Shaping a minibinder against an FeS cluster biogenesis protein

An arginine reaches out from a loop beside a largely hydrophobic strand in our target, the FeS cluster biogenesis domain-containing protein from a Dehalococcoidia bacterium. We explore this site with an 86-residue minibinder. All structures are predicted, and the effect of each mutation is inferred from a computed assessment of the interface, with nothing measured.

Target sequence: MLTVTEKAKSELAKIVRNRDLSPSQILRLTIPPKWTGEGDFGIVIDAPDSEDIVIKYDGLGILRLESDVALQLSRSMLDFKETPAGIGFSLDVF

Starting binder: MSYDLEEFRRRILRRVRRLRIRGARYSVRAEIEPEPWGEVLFVEAEIEKDGRPHTEQYLFYGRRGSDYFLEDFIRRFRRRVRRIAR

Structure prediction before any mutation:
Amino acid sequence: MLTVTEKAKSELAKIVRNRDLSPSQILRLTIPPKWTGEGDFGIVIDAPDSEDIVIKYDGLGILRLESDVALQLSRSMLDFKETPAGIGFSLDVF
Amino acid sequence: MSYDLEEFRRRILRRVRRLRIRGARYSVRAEIEPEPWGEVLFVEAEIEKDGRPHTEQYLFYGRRGSDYFLEDFIRRFRRRVRRIAR
Repeated sequence: MLTVTEKAKSELAKIVRNRDLSPSQILRLTIPPKWTGEGDFGIVIDAPDSEDIVIKYDGLGILRLESDVALQLSRSMLDFKETPAGIGFSLDVF
Repeated sequence: MSYDLEEFRRRILRRVRRLRIRGARYSVRAEIEPEPWGEVLFVEAEIEKDGRPHTEQYLFYGRRGSDYFLEDFIRRFRRRVRRIAR
């Protein structure tokens, strides 16, 4: 199961609030097919889907994943921390 | 193929401006906005529906674009415009 740290949840919540997202605009984690833990991922605005896996922070939906993405990320962690590229979101595989 | 956010921005604008979606009137702008932790690619489309503009937004919080993310954006944009416009 994808682990989203408290730091990452907090930052996602800030994005939702600061961008004044409408009910039809949610954040979605997207990865290329056959993602191996090396390479870029995206957090994008998208429309909600009834099949989405929803991650919440204090009752607020802050991130969604398609079910196949959730399976691919079953041993992964989304964090918000200092990286060689600067402070930001990181997606790591265990 | 991967490319920096500025190239991603340019490719999005080029692809959207070349799109022809039947029954739709729309315009798009894209900017790279500073954030305390880096940059975000922001795209805003104005789509006419029922004589009124409707605004749709797209954010990309990745460090780089790619052909995958570009095609993913285009598929989602076409779908959204079709739902809004007719």

At the outset, the binder's third strand lies along target Ile43 to Ile45, while its second helix covers the surface from target Pro32 to Asp46. Each mutant of the binder is compared with the parent sequence, the best design so far, which stays in place unless a mutant improves on it.

Y61D/R64M is predicted to be damaging. In the parent sequence, Tyr61 on the third strand rests against target Ile15 and pairs its backbone with target Ile43, while loop residue Arg64 grazes target Asp40. The mutant has no reliable pose. A carboxylate among isoleucines is a plausible cause, though the mutations are not separated.

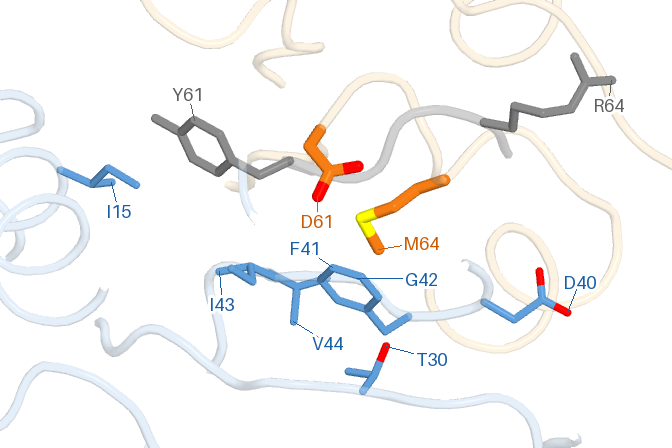
Y61D/R64M near target Ile15, Asp40 and Ile43, with old side chains in gray, new ones in orange and target residues in blue. In every panel, a dashed line is a polar contact in that particular model; the text follows the consensus of the predictions, so the two can differ.

L59M is predicted to be strongly advantageous. On the third strand, leucine lies against target Arg19 and Ile45, whereas methionine keeps Ile45 and reaches Leu27 and Ile43. Its flexible, unbranched chain probably fits deeper among these hydrophobic residues. Binder Phe42 now meets target Arg19, which loses its salt bridge to binder Glu35. This mutant becomes the parent sequence.

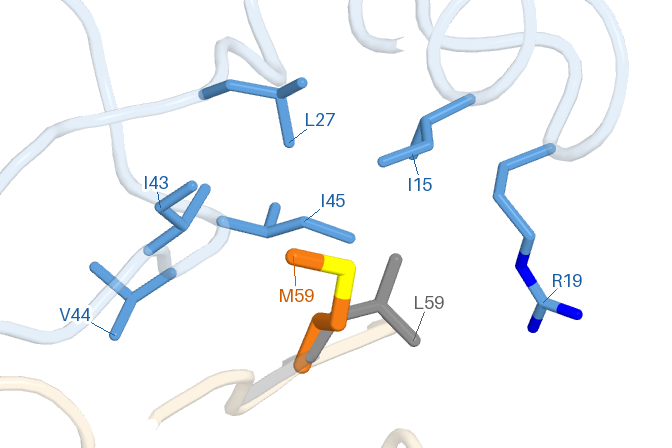
L59M among target Arg19, Leu27, Ile43 and Ile45.

For F42M/F60V/Y68K, the prediction is severely damaging. Three binder aromatics go at once: Phe42 against target Arg19, Phe60 skimming the target strand, and helical Tyr68, which covers target Ile31 to Pro33 and hydrogen bonds to the Ile31 backbone. No convincing complex forms, perhaps partly because lysine lacks a flat face for the prolines.

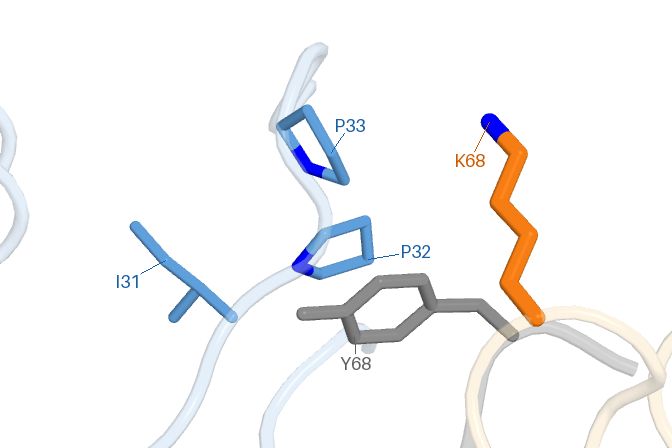
Y68K overlaid on the parent pose, by target Ile31, Pro32 and Pro33.

Y58D/R64S/D72E is also predicted to be very damaging. Binder Tyr58 and Asp72 only brush the target, but Arg64 now forms a salt bridge with target Asp40, which serine cannot replace. The mutant's placement is uncertain, and so is each mutation's share.

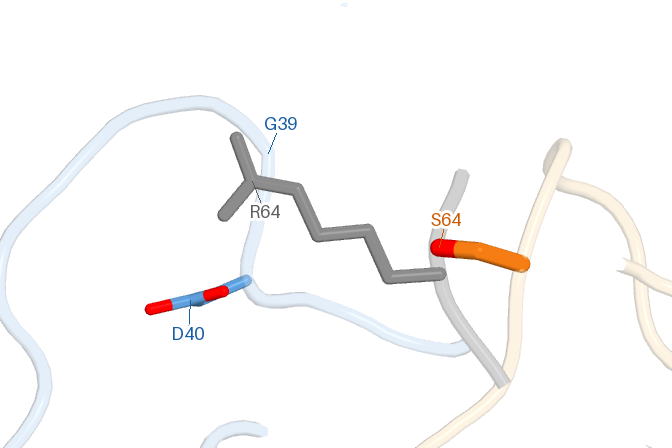
R64S overlaid on the parent pose, by target Gly39 and Asp40.

A heavily damaging effect is predicted for Y58L/Y61D/R76A. Binder Tyr58 contributes little contact, but Tyr61 now nestles among target Phe41, Ile43 and Phe89, and helical Arg76 pairs with target Asp46. Losing both an aromatic contact and a salt bridge may explain why no dependable pose emerges.

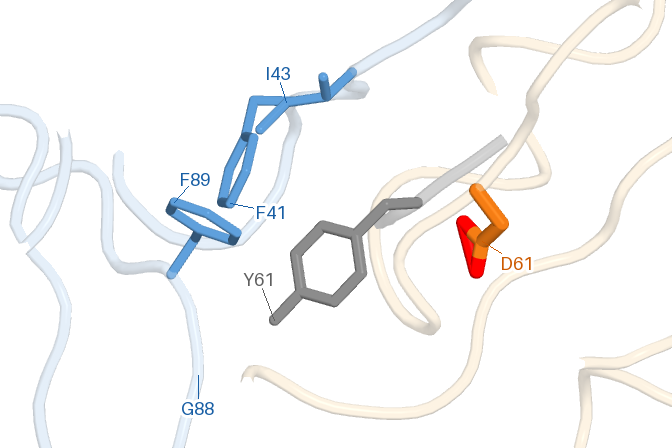
Y61D overlaid on the parent pose, by target Phe41, Ile43 and Phe89.

Q57E/F60N, both on the third strand, is predicted to be highly damaging and leaves the binding mode unresolved. Binder Gln57 hydrogen bonds to target Arg19 in the parent sequence, and Phe60 lies lightly over target Gly42 to Val44. Asparagine may suit that nonpolar surface poorly.

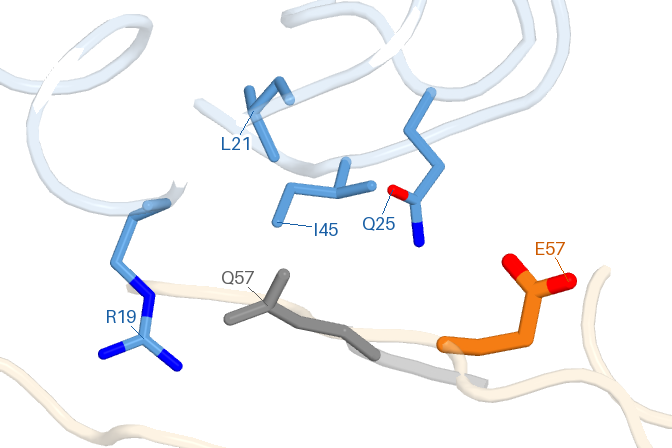
Q57E overlaid on the parent pose, by target Arg19, Gln25 and Ile45.

E56D/R76K is predicted to be advantageous. Binder position 56 still only grazes target Gln25, and Lys76, like arginine, pairs with target Asp46 near the like charge of target Arg28. These unchanged contacts do not explain the gain, although binder Met59 adds a backbone hydrogen bond to target Ile45. Both mutations join the parent sequence.

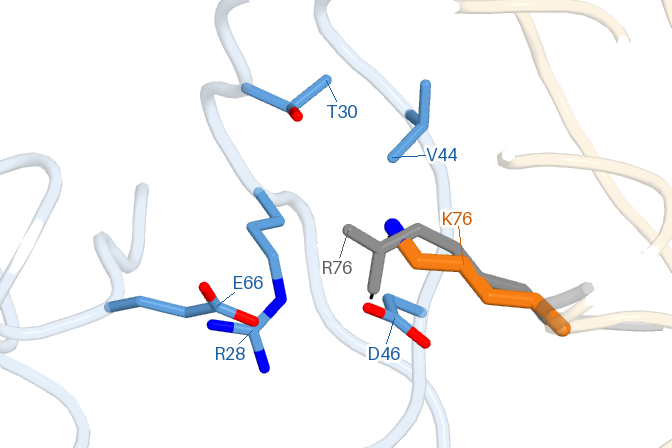
R76K near target Arg28 and Asp46.

With M59I, the predicted effect is sharply damaging. Isoleucine keeps the backbone bond to target Ile45 but contacts target Arg19 instead of Ile43, and binder Tyr61 loses its contact with target Phe41. A shorter, branched chain apparently cannot reach as far inward.

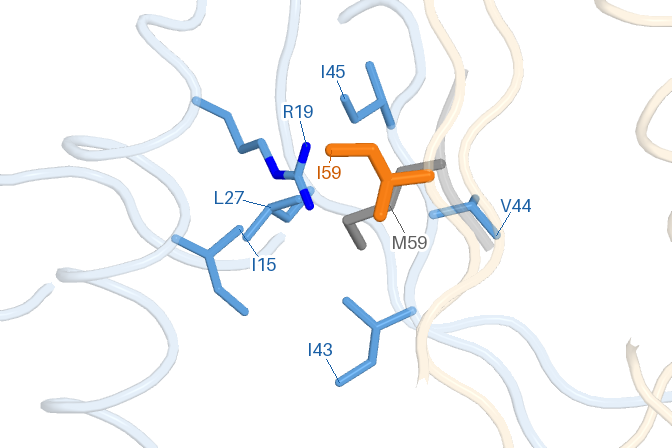
M59I among target Arg19, Ile43 and Ile45.

The reversion M59L is likewise predicted to be strongly damaging. Leucine also trades target Ile43 for Arg19, and binder Phe42 again loses contact with that arginine. All three residues tried here are hydrophobic, so shape seems to decide.

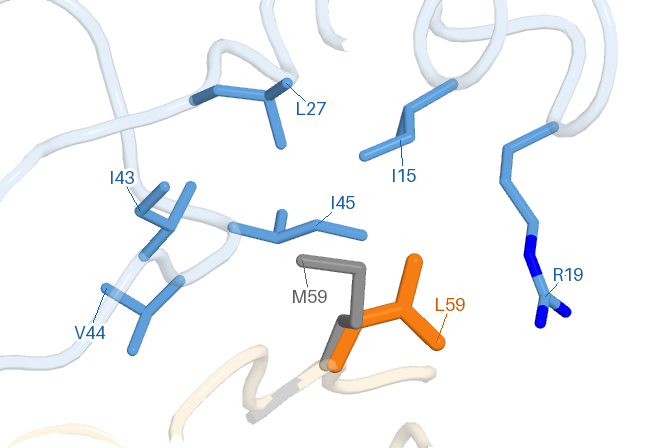
M59L among target Arg19, Ile43 and Ile45.

F42V, on the second strand, is predicted to be damaging. Phenylalanine offers target Arg19 a broad ring, while valine scarcely reaches it. Binder Met59 shifts its contact from target Ile43 to Arg19, suggesting that the ring helps keep the methionine seated.

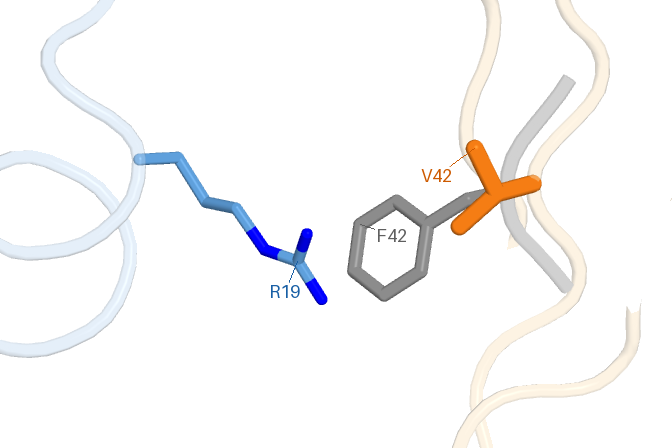
F42V beside target Arg19.

The prediction for W37D/F69E is severely damaging. Binder Trp37 extends from a loop onto target Ile15, Phe80 and Phe89, and helical Phe69 covers target Thr30, Pro32 and Asp40 to Gly42. Carboxylates are costly to bury on such surfaces, which probably explains the lack of a credible pose.

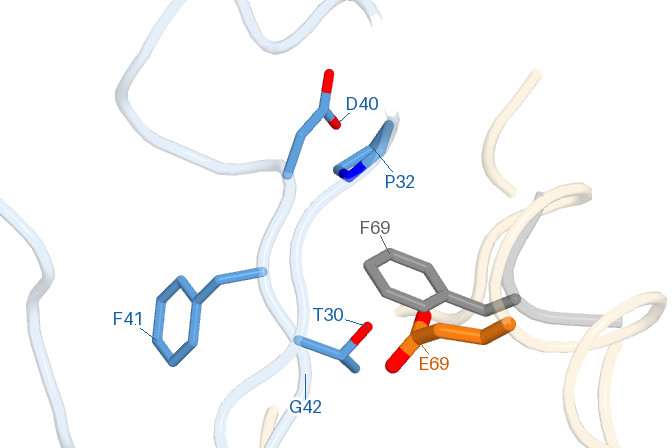
F69E overlaid on the parent pose, by target Thr30, Pro32, Asp40 and Phe41.

Q57E alone is predicted to be tolerated, with essentially no change, and is not kept. The hydrogen bond to target Arg19 becomes a salt bridge, but packing against target Gln25 and Ile45 is lost, so the effects may cancel. This points to F60N as the likelier problem in the earlier pair, although the parent sequence has since changed.

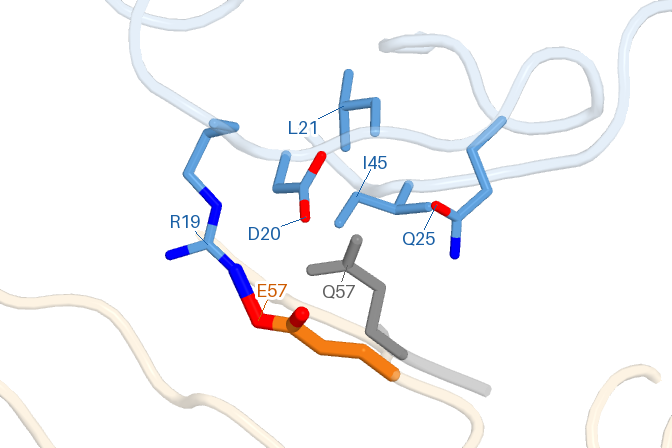
Q57E near target Arg19, Gln25 and Ile45.

E33D/F60Y/K76Y is predicted to be advantageous. On the first strand, binder position 33 gives up its faint contact with target Arg19, while Tyr60 settles onto target Val44. Binder Tyr76 hydrogen bonds to target Gln25 and lies over Ile45 and Asp46, removing a positive charge from beside target Arg28. Binder Arg79 takes over the salt bridge to Asp46, and Arg80 bonds to target Ser24. No single mutation can be credited, and all three enter the parent sequence.

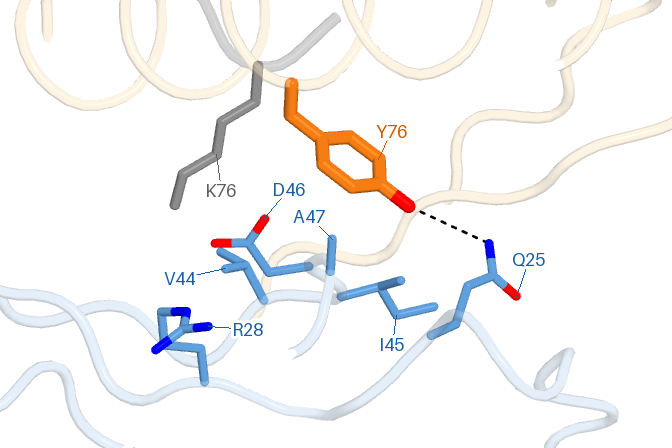
K76Y near target Gln25, Arg28, Ile45 and Asp46.

R63K/Y76V is predicted to be very damaging. In the binder loop, Lys63 meets target Ala85 where arginine skimmed Asp40. Binder Val76 hardly reaches target Asp46 and loses Gln25 and Ile45, so the missing ring and hydroxyl are plausible causes.

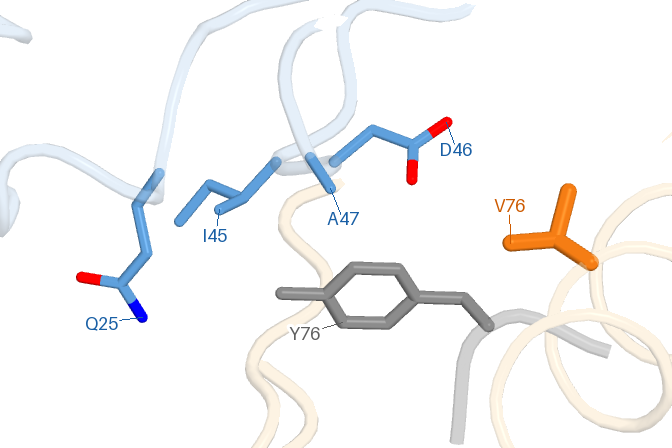
Y76V near target Gln25, Ile45 and Asp46.

For R80M, a strongly damaging effect is predicted. This helical arginine hydrogen bonds to target Ser24 and leans on Gln25, whereas methionine finds no lasting contact. The pose moves and binder Tyr76 leaves target Ile45, suggesting that the polar tip secures this end of the helix.

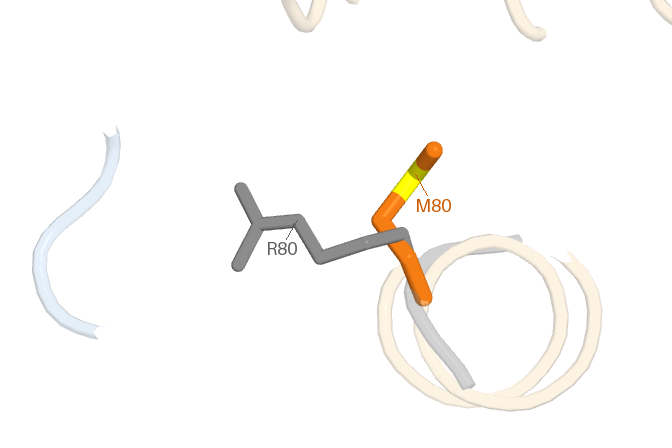
R80M, with the old binder overlaid on the new pose.

P36M/D72E/R83Q is predicted to be highly damaging and yields no trustworthy pose. Binder Pro36 and Arg83 make only glancing contacts and Asp72 has no steady one, so the contacts offer little explanation. The proline may shape the loop carrying binder Trp37.

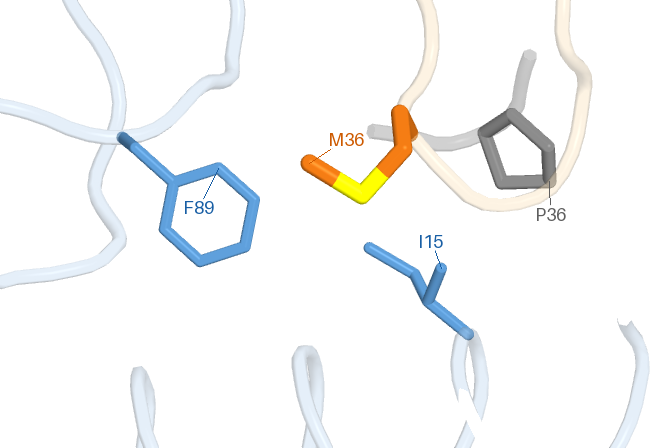
P36M overlaid on the parent pose, by target Ile15 and Phe89.

Q57A/R64T/F69V comes out as severely damaging in the prediction, again without a settled pose. It removes binder Gln57's side-chain bonds to target Arg19 and Asp20, binder Arg64's salt bridge to target Asp40, and the ring over target Thr30, Phe41 and Gly42. Any of these losses could matter.

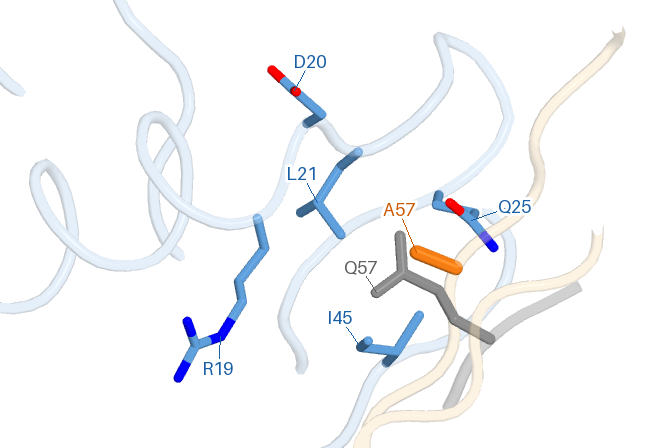
Q57A near target Arg19, Asp20, Gln25 and Ile45.

Y60F/R63N/Y68E is predicted to be heavily damaging, and the mutant cannot be placed reliably. Binder position 60 stays aromatic and Arg63 has little contact to lose, so suspicion falls on the glutamate replacing the ring over target Pro32 and Pro33, though it is not tested alone.

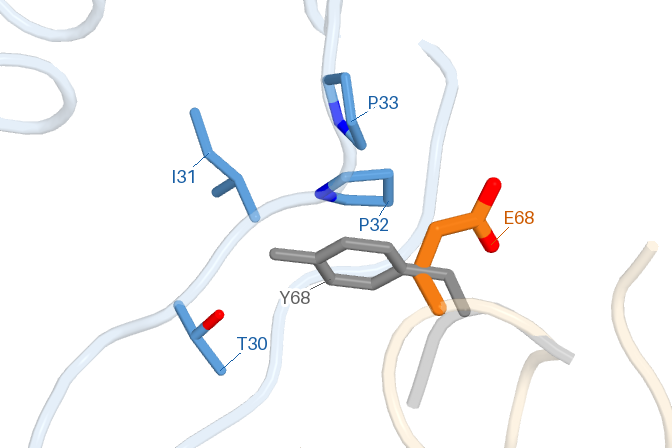
Y68E overlaid on the parent pose, by target Ile31, Pro32 and Pro33.

The predicted effect of Y60W/R64H/Y76I is strongly damaging. Binder Trp60 keeps target Val44 and adds Gly42, but His64 loses the salt bridge to target Asp40, and Ile76 retains only target Asp46. The backbone bond between binder Met59 and target Ile45 also disappears, so the added bulk evidently does not compensate.

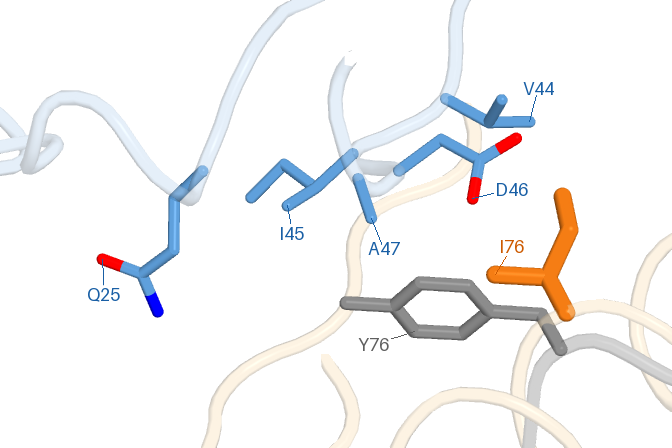
Y76I near target Gln25, Ile45 and Asp46.

The best design carries E33D/E56D/L59M/F60Y/R76Y relative to the start. Its interface is confidently modelled, and it is predicted to be far better than the starting binder.

Final binder: MSYDLEEFRRRILRRVRRLRIRGARYSVRAEIDPEPWGEVLFVEAEIEKDGRPHTDQYMYYGRRGSDYFLEDFIRYFRRRVRRIAR

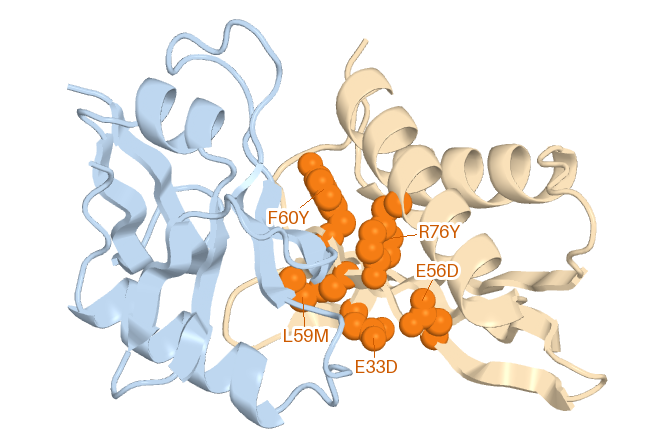
The final complex, with the target in pale blue, the binder in pale orange and side chains that differ from the start as orange spheres.

For this target, the predictions favor a binder strand that pairs with target Ile43 and Ile45 through positions 61 and 59. The clearest preference is for methionine at 59, where leucine and isoleucine both fare much worse. Single mutations also support a ring at binder position 42 against target Arg19 and arginine at 80 by target Ser24, while 57 accepts glutamine or glutamate.

Evidence from combined mutations is less direct. It favors aromatics at binder positions 37, 60, 61, 68 and 69, tyrosine at 76, and arginine at 64 opposite target Asp40, with binder Arg79 supplying the charge for target Asp46. The predictions argue against charges on the hydrophobic patches, short branched side chains in place of the rings, and assuming that a residue with little target contact is free to change.